# Designing a minibinder for cyclin T2

The target is cyclin T2: MASGRGASSRWFFTREQLENTPSRRCGVEADEELSHRQQAANLIQDMGQRLNVSQLTINTAIVYMHRFYMHHSFTKFNRNIISPTALFLAAKVEEQARKLEHVIKVAHACLHPLEPLLDTKCDAYLQQTQELVLLETIMLQTLGFEITIEHPHTDVVKCTQLVRGKNTILKSHCLQDLWCSDSLP

The starting binder is: MKSLEELLEINDEFTYEIIKFLKKFRRAKKSSSGSSGKRSIEEMEKELEEMKKAFEFFIKQLINQ

Structure prediction before any mutation:
Amino acid sequence: MASGRGASSRWFFTREQLENTPSRRCGVEADEELSHRQQAANLIQDMGQRLNVSQLTINTAIVYMHRFYMHHSFTKFNRNIISPTALFLAAKVEEQARKLEHVIKVAHACLHPLEPLLDTKCDAYLQQTQELVLLETIMLQTLGFEITIEHPHTDVVKCTQLVRGKNTILKSHCLQDLWCSDSLP
Amino acid sequence: MKSLEELLEINDEFTYEIIKFLKKFRRAKKSSSGSSGKRSIEEMEKELEEMKKAFEFFIKQLINQ
């Protein structure tokens, strides 16, 4: 697959396309899909803060997540492992790499705050580790290997403010910039 | 006989090389608007396609174990 076109042209979507995602075709209602996207982005934000990565890295991961779910359904790819996968990849891309063990532990802590810390010797940890590695590969393929996300300075500041406030919807400059201004909560 | 630790190391090495190349490729595209840079870009595009094929082969091996 040639990647000769600019990243933004592949990732502009009409409103009709946004209303006919793979999740919608699998029976997920529009408000349910939005809720899944909000929860996935919130998880990325929480993990990124605990991993002490930049807001730029967090925003890149959120764009990866939104782009991933333009090609895959929430019914087939669990957001609770896709979000850590997106953050793990974005951290490497933005030169703030974190060890996979740390990412998985932080994800577990975010998802299960009242439970014991994840035991890295248990089968559940091993299975999550294997699945995340596979999903990172699938994510790169889904993104078409277009991993550098352009975040204009003004839009990065706006995304940071929206995510840190009570608004849980991250505006993705590359995905929803033209169509999301009226969808701010 | 691949252990989980070996799989993780192989995946990290593959992923890092791909990321490093993709960044170099993007910088080359931005800085080479002149005609002399187009041959270098074409060579890098060919190398990227080879890396994608190797990556797809790795994925197939991973799925088929």

All structures and binding effects described here are predicted by computation, and none has been measured.

## Glutamine in place of Asn11, arginine in place of Ile63

What does a longer side chain on each binder helix do? Predicted affinity rises, and this pair of swaps enters the baseline, the best design so far.

On the first helix, Gln11 stays against the target's Val133 and moves its hydrogen bond from Glu136 to Thr137. On the second, Arg63 rests on the target's Leu134, which isoleucine only grazed. Extra reach may help at either position.

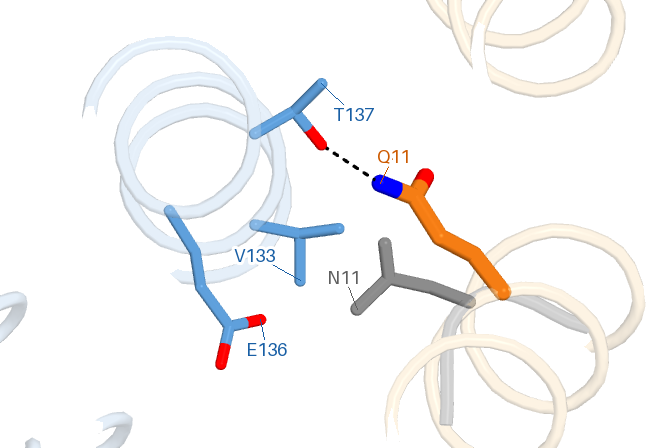
Glutamine in place of Asn11 near target Val133, Glu136 and Thr137, with old side chains gray, new ones orange and target residues blue in the close-ups. These views use one predicted model apiece and draw its polar contacts as dashes; the text follows the consensus of the predictions, so the two can differ.

## Asparagine in place of Arg26, glutamate in place of Leu62

How does the binder fare with one positive charge removed and one negative charge added? The modelled interaction gets weaker, so the baseline stands.

Asn26 still touches the target's Thr148 but cannot replace arginine's salt bridge to Glu150. Glu62 gives up a backbone hydrogen bond to the target's Gln130 and lies against Leu134, probably a poor neighbor for a charge.

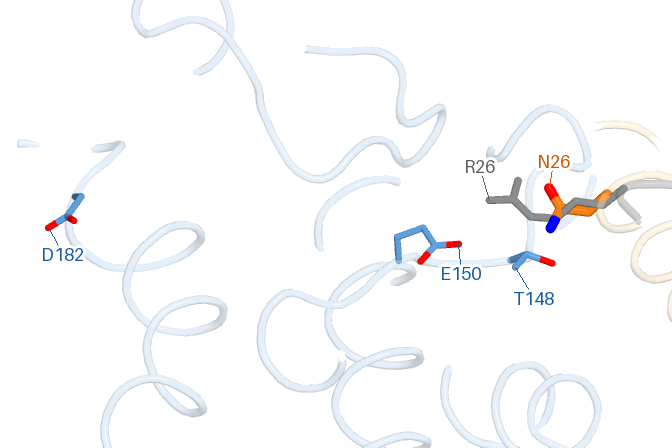
Asparagine in place of Arg26, with target Thr148, Glu150 and Asp182.

## Phenylalanine in place of Lys23, tyrosine in place of Lys30

What happens when two first-helix lysines become aromatic? Predicted affinity falls sharply, and both swaps are dropped.

Lys23 formed a salt bridge with the target's Glu95 and a hydrogen bond to the backbone of Val93. Phenylalanine can make neither and merely leans on Val93. Tyr30 loses the salt bridge to Glu150 and finds no stable partner. These acidic target loops appear to favor positive side chains.

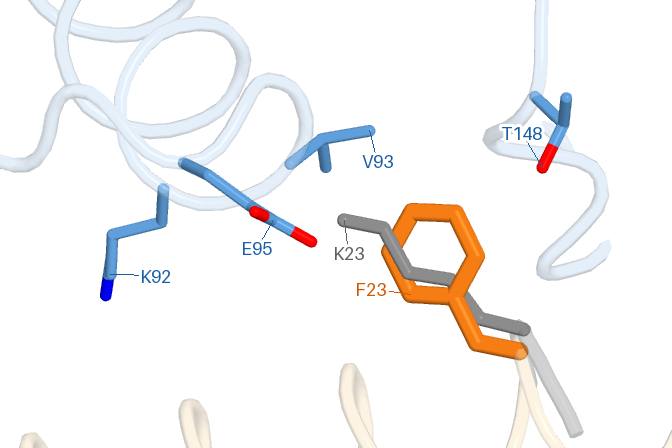
Phenylalanine in place of Lys23, with target Lys92, Val93, Glu95 and Thr148.

## Isoleucine in place of Leu4, tyrosine in place of Gln11, methionine in place of Asp12

Does a more hydrophobic first helix change anything? The modelled interaction is about the same, and the baseline holds.

Ile4 keeps the target's Gln130 but loses Leu126, while Tyr11 hydrogen-bonds to Glu136 instead of Thr137. Met12 trades a salt bridge with the target's Lys92 for contact with Phe88 and Leu100, also removing a negative charge near Glu136. Gains and losses may cancel.

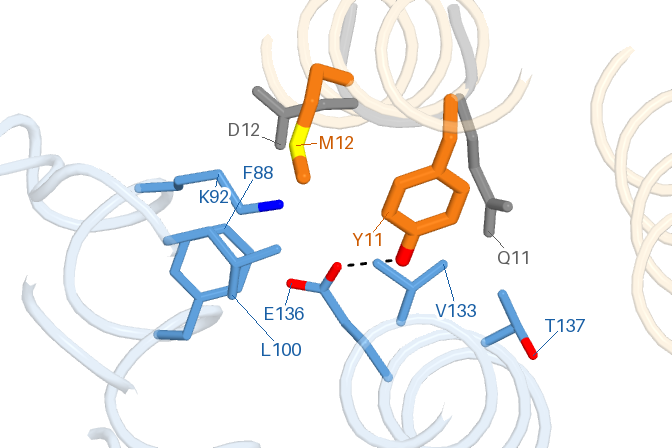
Tyrosine in place of Gln11 and methionine in place of Asp12, with target Phe88, Lys92, Leu100, Val133, Glu136 and Thr137.

## Tyrosine in place of Glu5, leucine in place of Ile18

What comes of adding a ring near the binder's start and moving a branch farther along? Predicted affinity is essentially unchanged, and neither swap is kept.

Tyr5 settles on the target's Leu126, which glutamate only brushed, with no evident net benefit. Leu18 meets the target's Phe145 as isoleucine did.

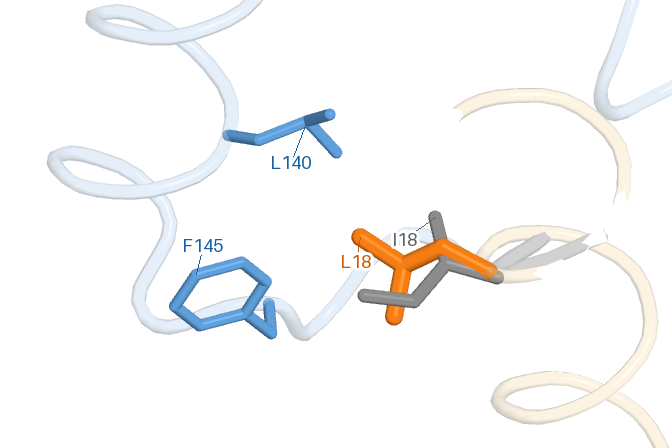
Leucine in place of Ile18, with target Leu140 and Phe145.

## Isoleucine in place of Leu22, asparagine in place of Leu62

What if one binder leucine is reshaped and another made polar? The pair is computed to be unfavorable and is set aside.

Ile22 preserves contact with the target's Phe145 and Ile147. Asn62, however, loses the backbone hydrogen bond to Gln130 and has no lasting contact. That makes position 62 the likelier cause, though the trial does not separate the two.

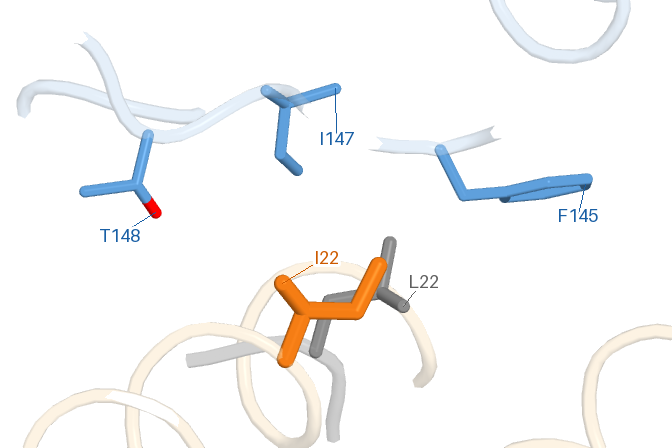
Isoleucine in place of Leu22, with target Phe145, Ile147 and Thr148.

## Methionine in place of Lys30, phenylalanine in place of Leu62, asparagine in place of Arg63

What follows when two positive charges go and a ring arrives? The modelled interaction weakens, leaving the baseline as it was.

Met30 cannot pair with the target's Glu150, and Asn63 no longer reaches Leu134. Phe62 takes up that leucine but loses the backbone hydrogen bond to Gln130. New contacts from binder Phe58 and Ile59 apparently do not compensate.

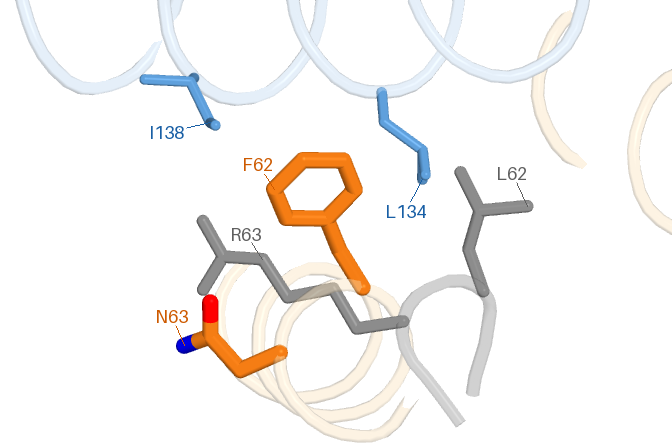
Phenylalanine in place of Leu62 and asparagine in place of Arg63, with target Leu134 and Ile138 and the old binder overlaid on the new pose.

## Glutamate in place of Ile19, tyrosine in place of Leu22

How does the middle of the first helix respond to a charge and a ring? Predicted affinity falls steeply, and the variant is discarded.

No reliable binding arrangement emerges, so only the old contacts can guide us. Ile19 sat among the target's Leu89, Lys92, Val93 and Ile147, and Leu22 against Phe145 and Ile147. Burying glutamate in this largely nonpolar patch would probably be costly, and tyrosine may crowd it.

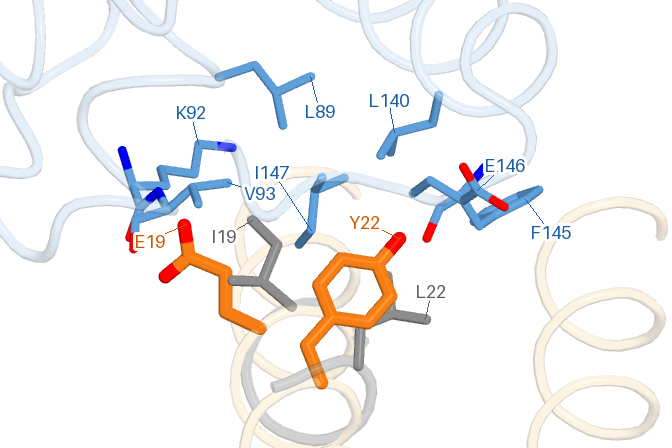
Glutamate in place of Ile19 and tyrosine in place of Leu22, overlaid on the earlier pose with target Leu89, Lys92, Val93, Leu140, Phe145, Glu146 and Ile147.

## Valine in place of Ile19, tryptophan in place of Lys52, threonine in place of Glu56

What results from shrinking two side chains and enlarging a third? The combination is computed to be unfavorable and is not kept.

Val19 loses the target's Leu89, and Thr56 makes no consistent contact. Trp52 spreads over the target's Thr137, Leu140, Gln141 and Phe145, but binder Ile18 loses Phe145 and Phe55 loses Leu140. The large ring may be displacing its own neighbors.

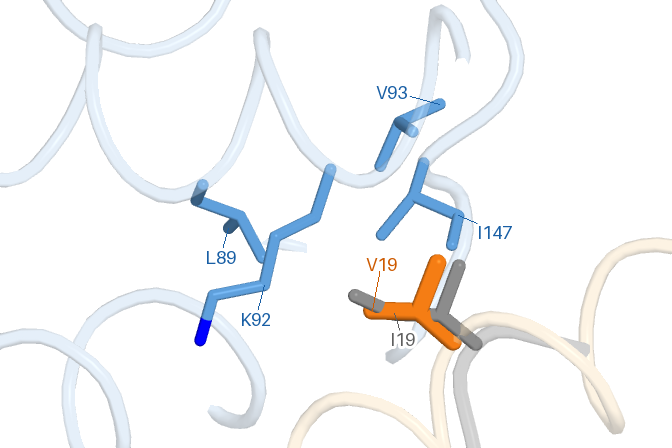
Valine in place of Ile19, with target Leu89, Lys92, Val93 and Ile147.

## Isoleucine in place of Leu8, valine in place of Ile19, leucine in place of Glu56

How does the same valine fare in different company? The modelled interaction gets stronger, and all three swaps join the baseline.

Val19 again gives up Leu89, and Ile8 keeps the target's Thr129 and Gln130 while losing Val133. Leu56 now lies against the target's Gln141, which glutamate hardly reached, and binder Asp12 picks up Phe88. The leucine is a plausible contributor, although it is not tested alone. Valine at 19 is evidently tolerated.

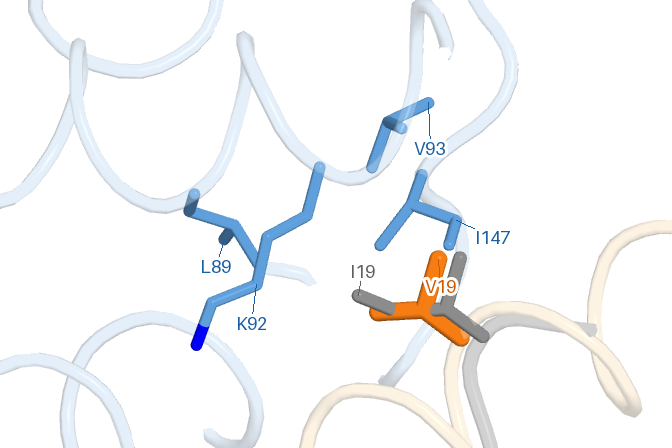
Valine in place of Ile19, again with target Leu89, Lys92, Val93 and Ile147.

## Tyrosine in place of Ile8, arginine in place of Lys23

What do two bulkier first-helix side chains bring? Predicted affinity drops a long way, and the baseline stays.

Arg23 retains lysine's bonds to the target's Glu95 and Val93 backbone. Tyr8 leaves Thr129 and Gln130 for Phe88, Leu100 and Val133, and the binder shifts on the target, with its Leu4 losing Leu126. The ring may force that shift, though a cost from arginine cannot be excluded.

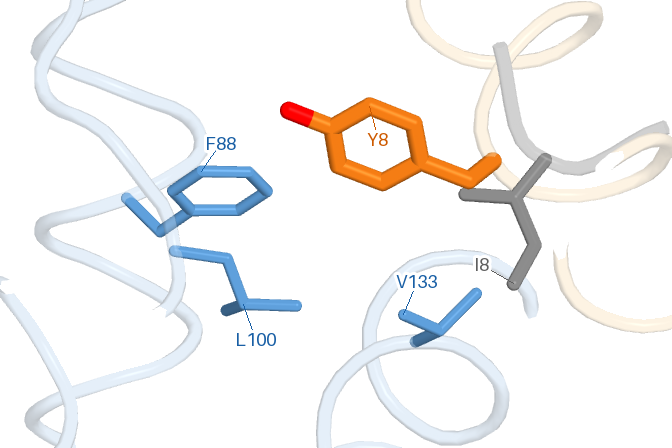
Tyrosine in place of Ile8, with target Phe88, Leu100 and Val133 and the old binder overlaid on the new pose.

## Leucine in place of Thr15, tyrosine in place of Lys23, glycine in place of Gln65

What happens with two more hydrophobic side chains and a bare final residue? The set is computed to be strongly unfavorable and is dropped.

Tyr23 loses the salt bridge and hydrogen bond that lysine made. Leu15 reaches the target's Leu89, Lys92 and Leu140, but binder residues 8, 11 and 12 each lose a contact, which suggests crowding. Gly65 gives up only a glancing touch on the target's Gln130.

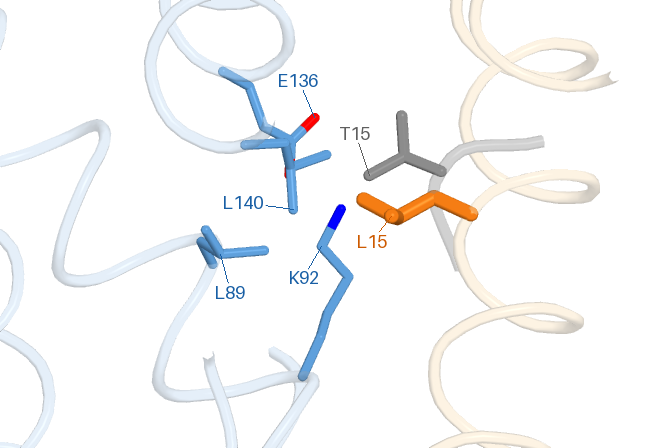
Leucine in place of Thr15, with target Leu89, Lys92, Glu136 and Leu140.

## Tryptophan in place of Glu5, leucine in place of Asp12

What if two of the binder's acids turn hydrophobic? The modelled interaction is weaker, so neither swap carries forward.

Trp5 covers the target's Tyr125, Leu126 and Thr129. Leu12 exchanges the Lys92 salt bridge for added contact with Leu100 and Val133. Methionine lost that bridge earlier without a net penalty, so the cause may lie partly on the second helix, where binder Phe55, Ile59 and Leu62 each lose an interaction.

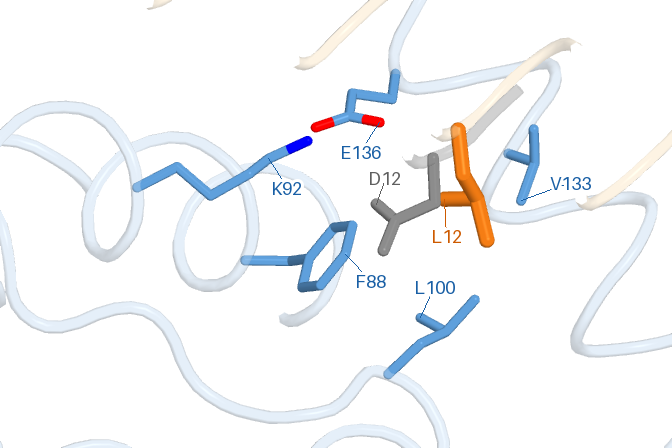
Leucine in place of Asp12, with target Phe88, Lys92, Leu100, Val133 and Glu136.

## Serine in place of Thr15, isoleucine in place of Leu62

How much does it matter to remove one methyl group and move another? Predicted affinity rises, and the pair becomes part of the baseline.

Where threonine simply rested on the target's Glu136, Ser15 hydrogen-bonds to both Glu136 and Lys92. Ile62 keeps the backbone hydrogen bond to Gln130 and the contacts with Gln130 and Val133, and adds Leu134. Both swaps plausibly improve the fit without adding bulk.

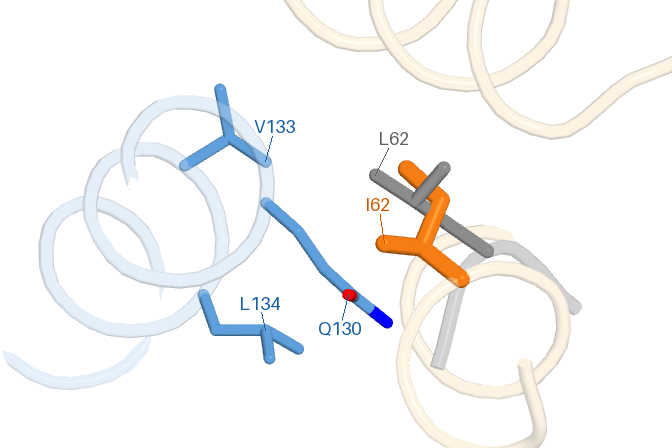
Isoleucine in place of Leu62, with target Gln130, Val133 and Leu134.

## Methionine in place of Ile10, leucine in place of Phe25, glycine in place of Ser35

What do three swaps scattered along the binder do? The modelled interaction barely moves, and the baseline is retained.

None of these positions holds a stable contact with the target before or after, which probably explains the indifference.

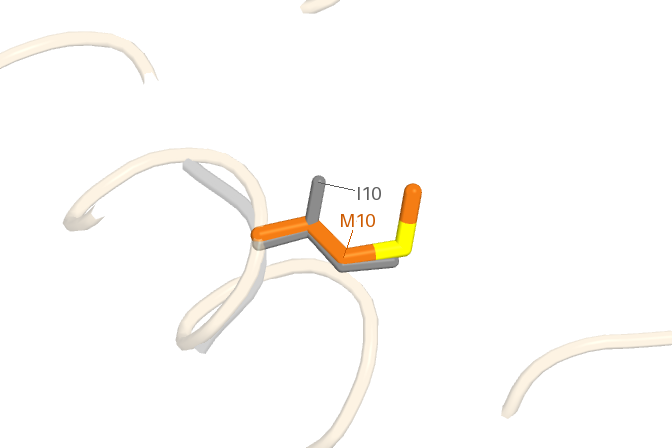
Methionine in place of Ile10, with no target residue near enough to draw.

## Proline in place of Glu5, arginine in place of Glu43, valine in place of Leu48

What about a proline, a charge reversal and a smaller hydrophobic residue together? They are computed to be roughly neutral and are not adopted.

Pro5 touches the target's Leu126 as glutamate does in the baseline, and proline is often tolerated near the start of a helix. Binder positions 43 and 48 stay out of the interface.

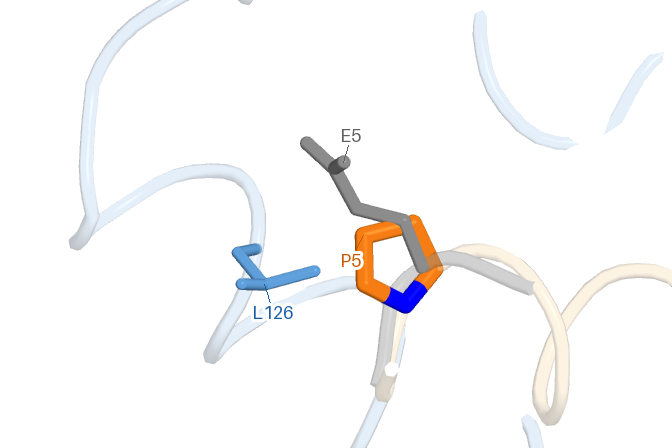
Proline in place of Glu5, with target Leu126.

## Arginine in place of Lys52, leucine in place of Ile62

How do two conservative swaps on the second helix play out? The modelled interaction gets much weaker, and both are rejected.

Arg52 meets the target's Phe145 as lysine did. Leu62 only skims Gln130 and Val133, losing Leu134 and the backbone hydrogen bond, while binder Ile8 also loses Val133. This points toward isoleucine at 62, but leucine served in earlier baselines, so arginine may share responsibility.

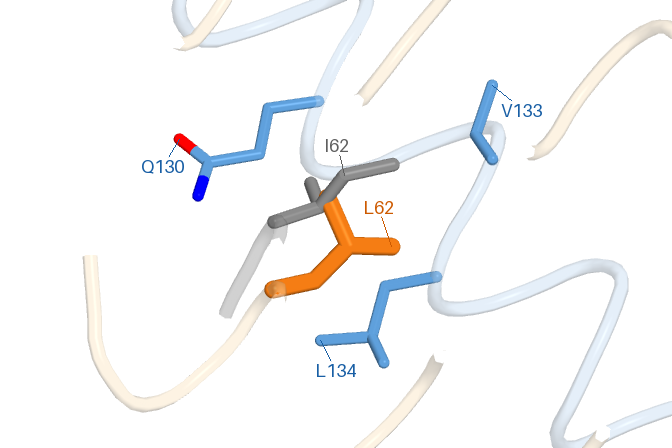
Leucine in place of Ile62, with target Gln130, Val133 and Leu134.

## Leucine in place of Tyr16, leucine in place of Ile18

What do two leucines do midway along the first helix? Predicted affinity stays about level, and the baseline remains.

Leu16 lies against the target's Lys92, suggesting that the ring is dispensable, and Leu18 again meets Phe145. Binder Gln11 and Phe55 lose contacts, and it is unclear why this costs so little.

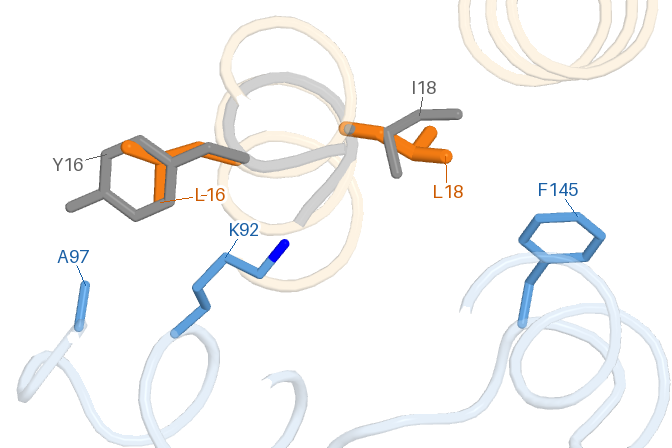
Leucine in place of both Tyr16 and Ile18, with target Lys92, Ala97 and Phe145.

## The resulting design

The best design overall is: MKSLEELIEIQDEFSYEIVKFLKKFRRAKKSSSGSSGKRSIEEMEKELEEMKKAFLFFIKQIRNQ

It carries Ile8, Gln11, Ser15, Val19, Leu56, Ile62 and Arg63. Its modelled interaction is far stronger than the starting binder's, and its interface is predicted with confidence.

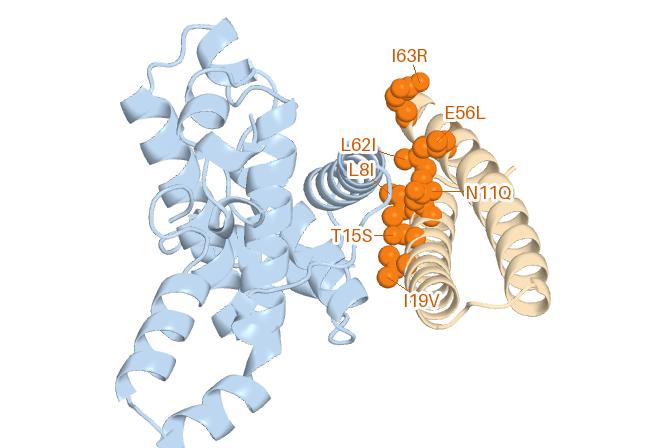
The whole final complex, with the target pale blue, the binder pale orange and side chains that differ from the start as orange spheres.

## What cyclin T2 wants from a binder

The predictions favor modestly sized hydrophobic side chains along the first helix. Binder Val19, Leu22 and Ile18 cover the target's Val93, Ile147 and Phe145, while Leu4 and Ile8 cover the stretch from Leu126 to Val133. On the second helix, Phe55, Leu56, Ile59 and Ile62 follow the target helix from Gln141 back to Gln130, with the long side chains of Lys52 and Arg63 at either end.

Polar residues are favored where they have partners. Binder Ser15 links the target's Lys92 and Glu136, Gln11 bonds to Thr137, and Asp12 pairs with Lys92. Lys23 and Arg26 supply positive charge for the target's Glu95 and Glu150.

Because the swaps come in groups, the cautions are inferences. The predictions argue against charge at binder position 19, rings at 8, 22, 23 and 52, loss of positive charge at 26, and polar residues at 62. Positions 5, 16 and 18 allow some variety, and a side chain that touches more of the target may gain nothing if it disturbs its neighbors.